# Changing a minibinder against oxidized purine nucleoside triphosphate hydrolase

The starting design was a 63-residue minibinder with a long first helix and a loop at its C-terminus. It had no reliably predicted seat on its target, a bacterial oxidized purine nucleoside triphosphate hydrolase. All the structures and shifts in binding described here were computed, not measured.

Target sequence: MKQATLGFLIKRDENGKISEILLAMKKRGFGKGRINGTGGKVVSGEKIKDCVIRETQEEIAVTMIQPKKFGLIKFRFKYNENFNQDVHFYMCERWEGEPAESEEMKPRWYKIENIPYQKMWPDDKFWMPLFLRDKKITGKILFGENDLILENSIKSTD

Starting binder: MLKLSEYEAEDILYAMQYELQSLRRKAETSPEAAKALERLKKASDKLAAEYKAKFGKEYQAGH

Co-folded model of the target and the binder:
Amino acid sequence: MKQATLGFLIKRDENGKISEILLAMKKRGFGKGRINGTGGKVVSGEKIKDCVIRETQEEIAVTMIQPKKFGLIKFRFKYNENFNQDVHFYMCERWEGEPAESEEMKPRWYKIENIPYQKMWPDDKFWMPLFLRDKKITGKILFGENDLILENSIKSTD
Amino acid sequence: MLKLSEYEAEDILYAMQYELQSLRRKAETSPEAAKALERLKKASDKLAAEYKAKFGKEYQAGH
């Protein structure tokens, strides 16, 4: 099974609650035009955490410091099983460098009330609110034709 | 052989995946869709292989 990562830089407010998240518009490839976190496919011999660090460096010029895993979602595609993958979700509160546009990604900070769910993958509205409340997430999504969600078992593990 | 840039090949491969999804669904009940699926899958596999050979990486898909 293909393994992949998604990573999200966050900022907290005075009360320790997540208040802002860095998201990026994907400029090319699968998911082009959608807003997402950084990340990509885990390559042979690479640790999963090292993958999210490497991809974030390549895509937005930021070196994550001690990213924390917050979830695992199994993505399945009924009509395109070549895209089946398990995605490991990471968050990060400390980093070196400043987020910068690359050929792959155009980053922007969003206040959590302004997250553009309609420009994102359709599953994000089911797990993102849980993550924003500092919950860990797990589950499975089955996509049909045109990214229609056929099955959704996303839940918090805490 | 078509001379495609990396981004042109990615755009075409991406567009082909949506049509492949549609044809796979239709092929459940349509022999004509199943024939079209075979042809388009062959073309998609060829372009993906050329992409890998030329750019040294897999065509990426997913979340």
């Amino acid at each position: 099974m293909k393994q992949a990562t998604l990573g999200f830089l966050i900022k907290r407010d005075e009360n320790g609650k997540i208040s802002e998240i860095l998201l990026a518009m994907k400029k090319r490839g699968f998911g082009k035009g959608r807003i997402n976190g950084t990340g990509g496919k885990v390559v042979s011999g690479e640790k999963i955490k090292d993958c999210v660090i490497r991809e974030t460096q390549e895509e937005i010029a930021v070196t994550m410091i001690q990213p924390k895993k917050f979830g695992l979602i199994k993505f399945r595609f009924k009509y395109n099983e070549n895209f089946n993958q398990d995605v490991h979700f990471y968050m990060c509160e400390r980093w070196e460098g400043e987020p910068a546009e690359s050929e792959e990604m155009k980053p922007r900070w969003y206040k959590i009330e302004n997250i553009p769910y309609q420009k994102m993958w359709p599953d994000d509205k089911f797990w993102m609110p849980l993550f924003l409340r500092d919950k860990k997430i797990t589950g499975k999504i089955l996509f049909g034709e045109n990214d229609l969600i056929l099955e959704n078992s996303i839940k918090s593990t805490d | 052989m078509l001379k495609l840039s990396e981004y042109e090949a990615e755009d075409i491969l991406y567009a082909m995946q949506y049509e492949l999804q549609s044809l796979r669904r239709k092929a459940e009940t349509s022999p004509e869709a199943a024939k079209a699926l075979e042809r388009l899958k062959k073309a998609s596999d060829k372009l993906a292989a050329e992409y890998k050979a030329k750019f040294g990486k897999e065509y990426q898909a997913g979340h």

## Glu10 to Ala and Ser22 to Ala

With Glu10 and Ser22 both changed to Ala, predicted binding deteriorated relative to the starting design. Two polar side chains left the first helix, but neither design could be placed with confidence, so contacts offered no explanation.

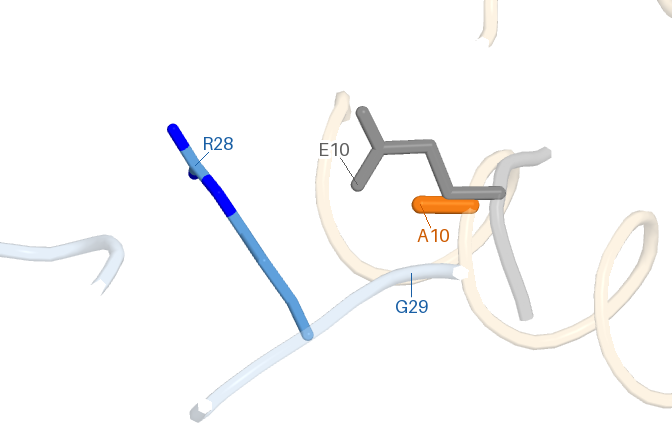
Binder Glu10 to Ala with target Arg28 and Gly29, showing the old side chain in gray, the new one in orange and the target's residues in blue. Here and below, any dashes link polar atoms that lie close in one sampled model; the text follows the consensus of the predictions, so the two can differ.

## Tyr7 to Arg

Changing Tyr7 to Arg hardly moved predicted binding. A positive charge replaced a ring early in the first helix, the binder still had no definite seat, and the change was not kept.

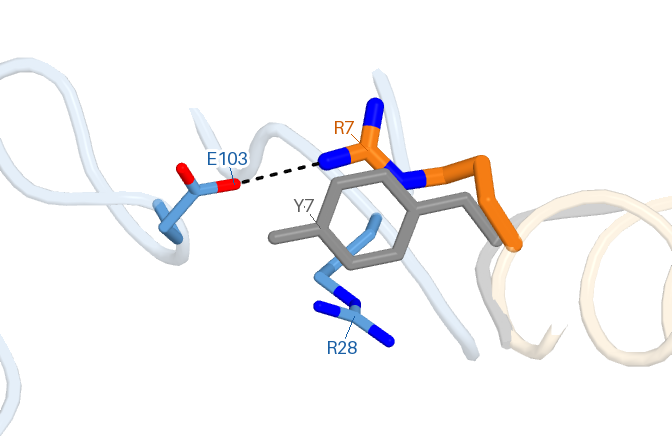
Binder Tyr7 to Arg with target Arg28 and Glu103.

## Glu28 to Ala

The Glu28 to Ala change compromised predicted affinity. It took an acid off the binder's first helix, but without a trustworthy complex the loss could not be traced to any partner.

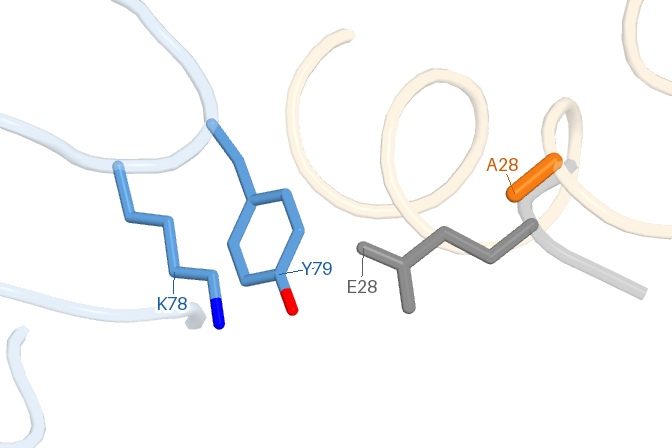
Binder Glu28 to Ala with target Lys78 and Tyr79.

## Arg25 to Glu

For Arg25 to Glu, computed binding fell below that of the running best, still the starting design. The change reversed a charge on the first helix, and the binder's placement was uncertain both before and after.

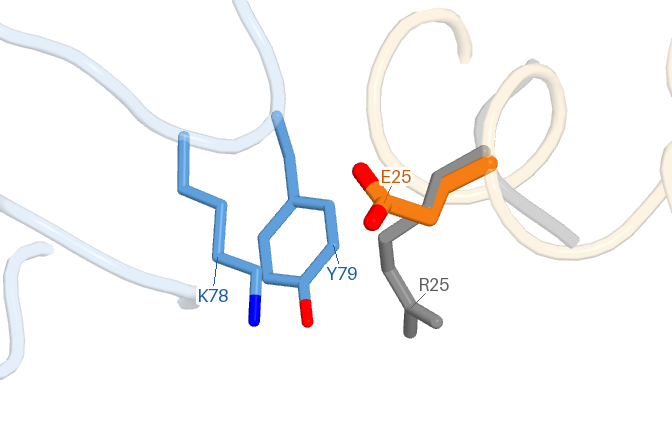
Binder Arg25 to Glu with target Lys78 and Tyr79.

## Gln60 to Trp and Ala61 to Pro

Changing Gln60 to Trp and Ala61 to Pro improved predicted binding, and this mutant became the running best. For the first time the binder settled into a well-defined position. In its terminal loop, Trp60 lay against target Lys2, Ala4, Lys41 and Gln85 and hydrogen-bonded to the backbone of Asn82, while Pro61 rested on target Asn82 and Phe83.

An indole offers a broad face to lysine side chains, and proline stiffens a loop. Either could have helped, but they arrived together.

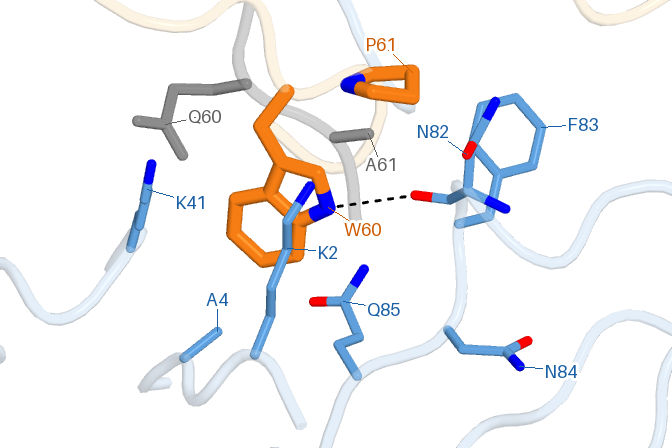
Binder Gln60 to Trp and Ala61 to Pro with target Lys2, Ala4, Lys41, Asn82, Phe83 and Gln85.

## Gln21 to Arg and His63 to Val

Together, Gln21 to Arg and His63 to Val severely compromised predicted affinity. On the helix, Gln21 had touched target Tyr79 and Glu145 and hydrogen-bonded to the backbone of Asn146, while the terminal His63 had leaned on target Gly40. The mutant lost its defined position, and neither change could be singled out as the cause.

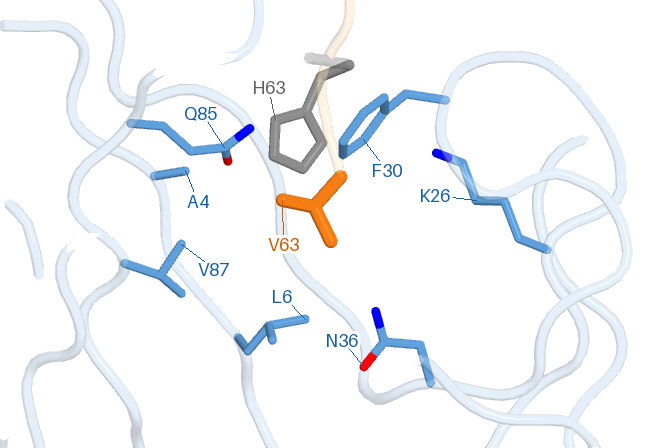
Binder His63 to Val with target Ala4, Leu6, Phe30, Gln85 and Val87.

## Arg25 to Tyr

With Arg25 changed to Tyr, modelled binding stayed about level with the running best, which kept its arginine. The ring preserved the packing against target Tyr79 and Glu145 but gave up the salt bridge to Glu145. Binder Gln21 and Ser22 also let go of that glutamate, and Gln21 lost its bond to target Asn146. Apparently these contacts were dispensable, or the ring's packing made up for them.

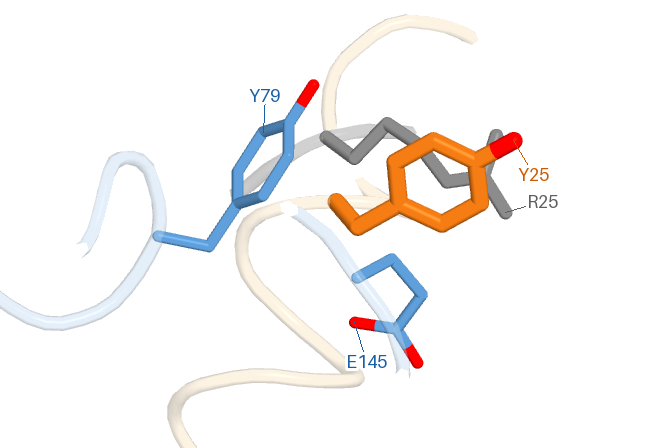
Binder Arg25 to Tyr with target Tyr79 and Glu145.

## Arg24 to Lys and Arg25 to Gly

Changing Arg24 to Lys and Arg25 to Gly greatly impaired predicted binding and left the binder's placement uncertain. Both arginines had pressed against target Tyr79, with Arg24 hydrogen-bonding to its backbone and Arg25 pairing with target Glu145. Glycine removes the side chain and tends to loosen a helix, which makes it a plausible cause, although it was not tested alone.

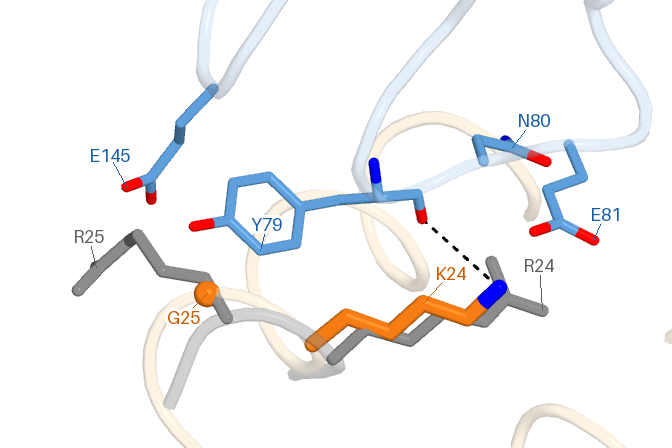
Binder Arg24 to Lys and Arg25 to Gly with target Tyr79, Asn80, Glu81 and Glu145.

## Tyr18 to Met

The Tyr18 to Met change spared predicted affinity and was not carried forward. From the middle of the helix, methionine met target Phe83 as tyrosine had, suggesting that this contact needed no ring. Elsewhere, binder Tyr14 gained contact with Phe83 and binder His63 made a backbone hydrogen bond with target Lys41, while binder Gln17 and Trp60 lost their bonds to target Asn80 and Asn82, respectively.

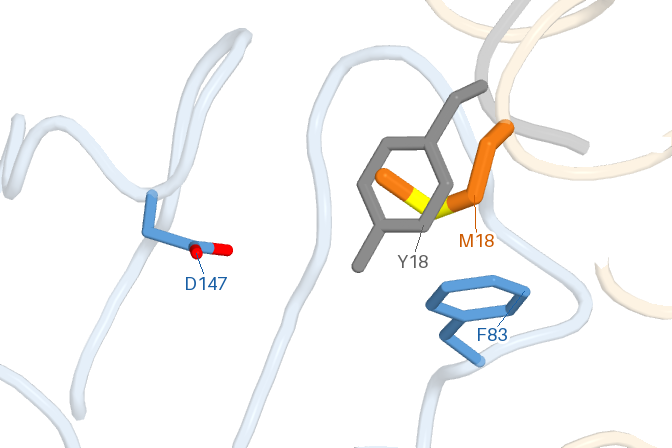
Binder Tyr18 to Met with target Phe83 and Asp147.

## Tyr7 to Arg and Arg24 to Asn

For Tyr7 to Arg combined with Arg24 to Asn, computed binding improved, and both changes entered the running best. Binder Tyr7 had simply rested against target Arg28. Arg7 kept that contact, despite the like charges, and added salt bridges to target Glu103 and Glu104. Binder Asn24 preserved both the packing on target Tyr79 and the hydrogen bond to its backbone.

The new salt bridges are a tempting explanation. However, Arg7 alone had made little difference in the unsettled starting design, so the credit stayed with the pair.

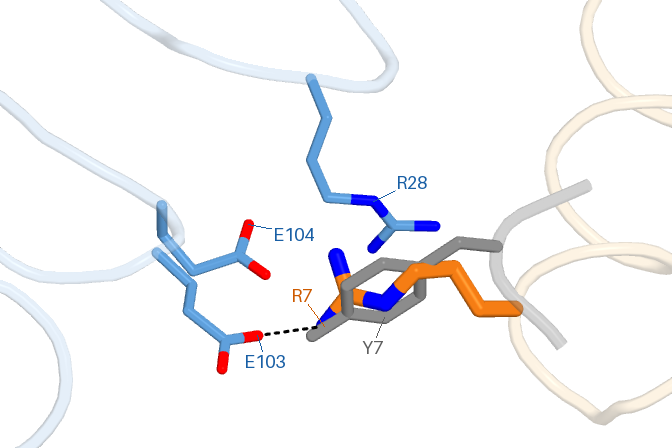
Binder Tyr7 to Arg with target Arg28, Glu103 and Glu104.

## His63 to Ile

Changing His63 to Ile strengthened predicted binding, and the isoleucine was kept. In the running best, histidine had touched target Ala4, Leu6 and Gly40. Isoleucine lay against target Leu6, Phe30 and Gly40, and its backbone hydrogen-bonded to Gln85. A branched hydrocarbon probably suited the leucine and phenylalanine better than a polar imidazole did.

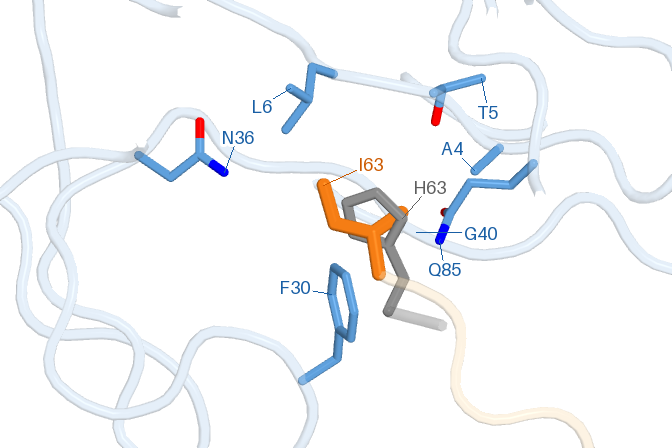
Binder His63 to Ile with target Ala4, Leu6, Phe30, Gly40 and Gln85.

## Tyr14 to Lys and Pro61 to Ser

The Tyr14 to Lys and Pro61 to Ser changes sharply reduced expected affinity, and no dependable complex emerged. Binder Tyr14 had covered target Gly29 and Phe30 and hydrogen-bonded to the backbones of Gly29 and Gly31, while binder Pro61 had sat on target Asn82 and Phe83. Trading both rings for flexible polar residues may have loosened helix and loop at once.

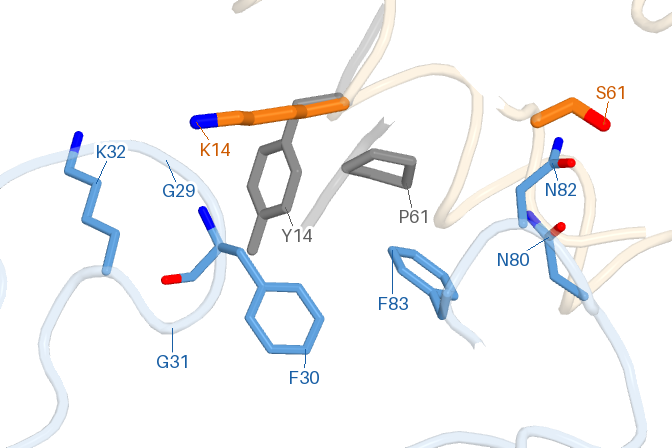
Binder Tyr14 to Lys and Pro61 to Ser with target Gly29, Phe30, Gly31, Asn82 and Phe83.

## Trp60 to Gln

With Trp60 returned to Gln, predicted binding dropped far below the running best. Glutamine still touched target Lys2 and Lys41 and kept the backbone hydrogen bond to Lys41, but no longer reached Gln85. Binder Gln21 shifted from target Glu145 and Asn146 to Asn80, and fresh contacts from binder Pro61 and Ile63 did not compensate. This reversion showed that the tryptophan mattered in its own right, probably through its large, rigid surface.

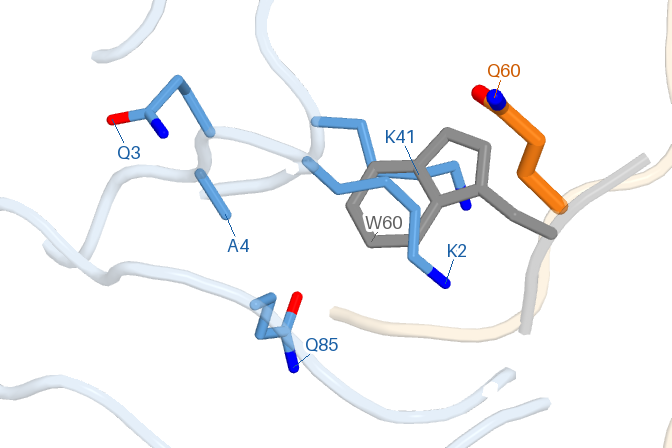
Binder Trp60 to Gln with target Lys2, Lys41 and Gln85.

## Trp60 to Glu

Changing Trp60 to Glu badly impaired modelled binding. The acid formed a salt bridge with target Lys41 but gave up the packing on Lys2 and Gln85 and the backbone hydrogen bond. Binder Ile63 also came off target Phe30. Even at a site with two lysines, a complementary charge seemed a poor substitute for the indole.

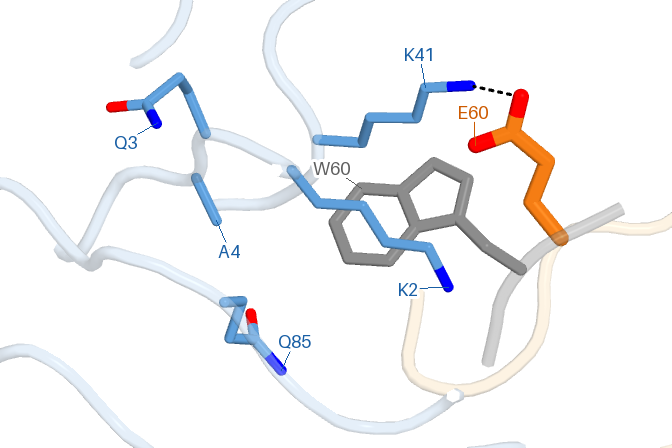
Binder Trp60 to Glu with target Lys2, Lys41 and Gln85.

## Arg7 to Glu and Glu28 to Asp

The Arg7 to Glu and Glu28 to Asp changes lowered predicted affinity. Binder Glu7 turned the like-charge contact with target Arg28 into a salt bridge, but forfeited the bridges to target Glu103 and Glu104. Binder Glu28 had only grazed target Tyr79, and the shorter aspartate found no lasting partner. The target's two acids may have outweighed its arginine, though the effect of position 7 was not isolated.

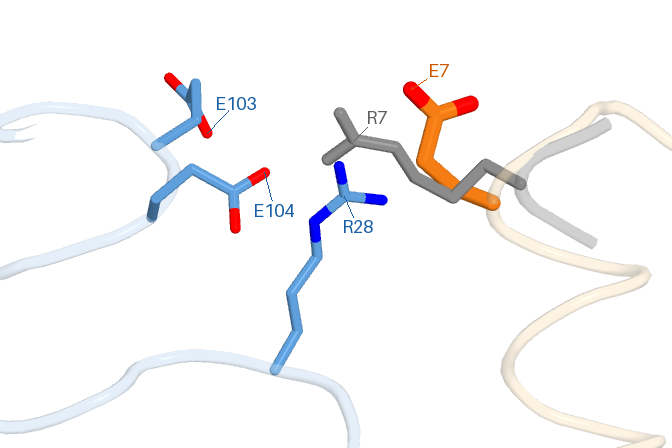
Binder Arg7 to Glu with target Arg28, Glu103 and Glu104.

## Glu10 to Leu and Ile63 to Leu

For Glu10 to Leu with Ile63 to Leu, computed binding deteriorated steeply. Binder Glu10 had formed a salt bridge with target Arg28, whereas Leu10 made no stable contact. Binder Leu63 held on to target Leu6 and Gln85 but exchanged Phe30 and Gly40 for Val87.

The salt bridges from binder Arg7 to target Glu104 and from binder Asp11 to target Arg28 also vanished, as did the hydrogen bond from binder Tyr14 to target Gly29. The cost could have come from this weakened polar network, the reshaped terminus or both.

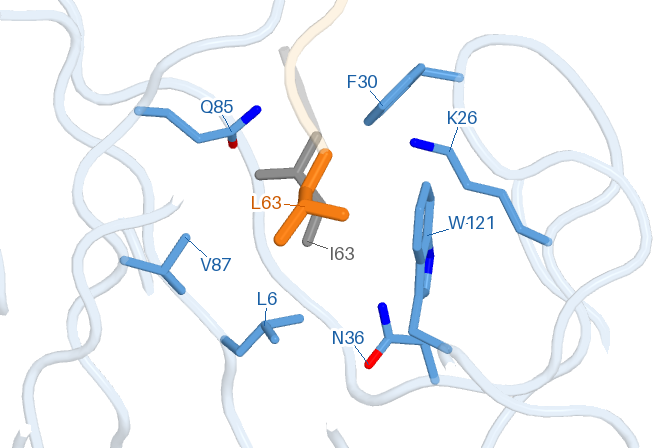
Binder Ile63 to Leu with target Leu6, Phe30, Gln85 and Val87.

## Arg7 to Glu and Pro61 to Leu

Changing Arg7 to Glu and Pro61 to Leu greatly weakened predicted binding, leaving the binder without a clear seat. Gone were the arginine that paired with target Glu103 and Glu104 and the proline that rested on target Asn82 and Phe83. Both mutants that replaced this proline fared very poorly, hinting that its rigidity mattered, but each carried a second change.

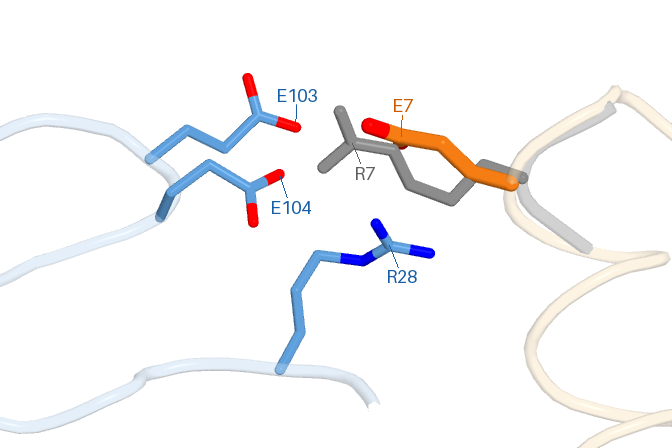
Binder Arg7 to Glu with target Arg28, Glu103 and Glu104.

## Tyr18 to Arg

The Tyr18 to Arg change boosted predicted affinity and joined the running best. Arginine still lay against target Phe83 and added a salt bridge to Asp147, which neither tyrosine nor methionine could make and which probably explained the gain. Binder Tyr14 and Gln21 also closed on Phe83, with Tyr14 giving up its hydrogen bonds to target Gly29 and Gly31, and Gln21 trading target Glu145 for Asn80.

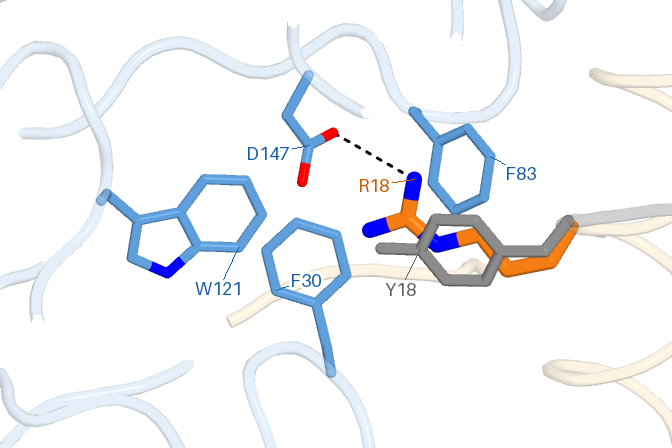
Binder Tyr18 to Arg with target Phe30, Phe83, Trp121 and Asp147.

## Arg18 to Trp

With Arg18 changed to Trp, modelled binding fell far behind the running best. The indole reached target Phe30 as well as Phe83, but the bridge to Asp147 was lost. Binder Tyr14 and Gln21 came away from Phe83, and binder Arg7 from target Glu104. Besides lacking the charge, the bulky ring may have crowded its neighbours.

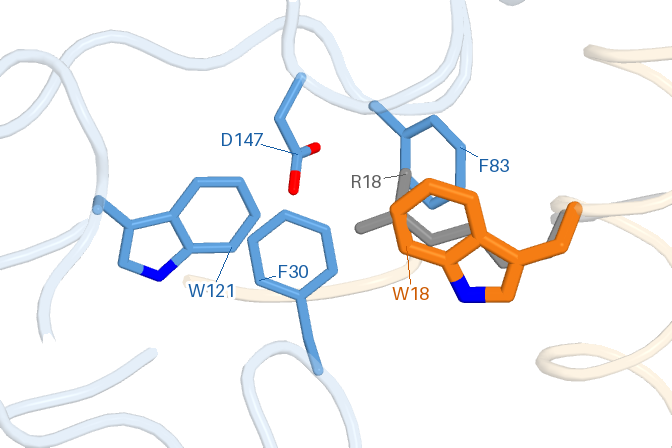
Binder Arg18 to Trp with target Phe30, Phe83, Trp121 and Asp147.

## The final design and what the target wants

The best design overall was the Tyr18 to Arg mutant, which also carried Tyr7 to Arg, Arg24 to Asn, Gln60 to Trp, Ala61 to Pro and His63 to Ile. It was predicted to bind far better than the start, through a confidently modelled interface.

Final binder: MLKLSEREAEDILYAMQRELQSLNRKAETSPEAAKALERLKKASDKLAAEYKAKFGKEYWPGI

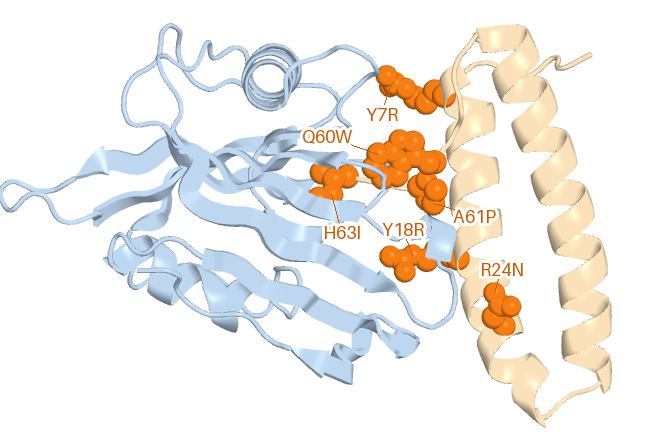
The whole final complex, with the target in pale blue, the binder in pale orange and the side chains that differ from the start as orange spheres.

The predictions favored a binder that held the target with both its terminal loop and its first helix. In the loop, they favored a large aromatic at position 60 against target Lys2, Lys41 and Gln85, and isoleucine at 63 among target Leu6, Phe30 and Val87. Proline at 61, over target Asn82 and Phe83, also appeared useful, though it was only tested alongside other changes.

On the helix, they favored a long, positive side chain at 18 that could lie on target Phe83 and reach Asp147, with binder Tyr14, Gln17 and Gln21 gathered around the same ring. Less certainly, they preferred a positive charge at 7 near target Glu104. Positions 24 and 25 covered target Tyr79 and allowed some latitude, accepting Arg or Asn at 24 and Arg or Tyr at 25.

The clearest things to avoid were Gln or Glu at 60, Trp at 18 and, in the starting design, Glu at 25 or Ala at 28. Paired changes also cast doubt on an acid at 7, glycine at 25 and the removal of binder Glu10, Tyr14 or Pro61. Overall, the predictions tended to favor a new salt bridge when it came on top of a residue's existing packing, but not when it displaced that packing.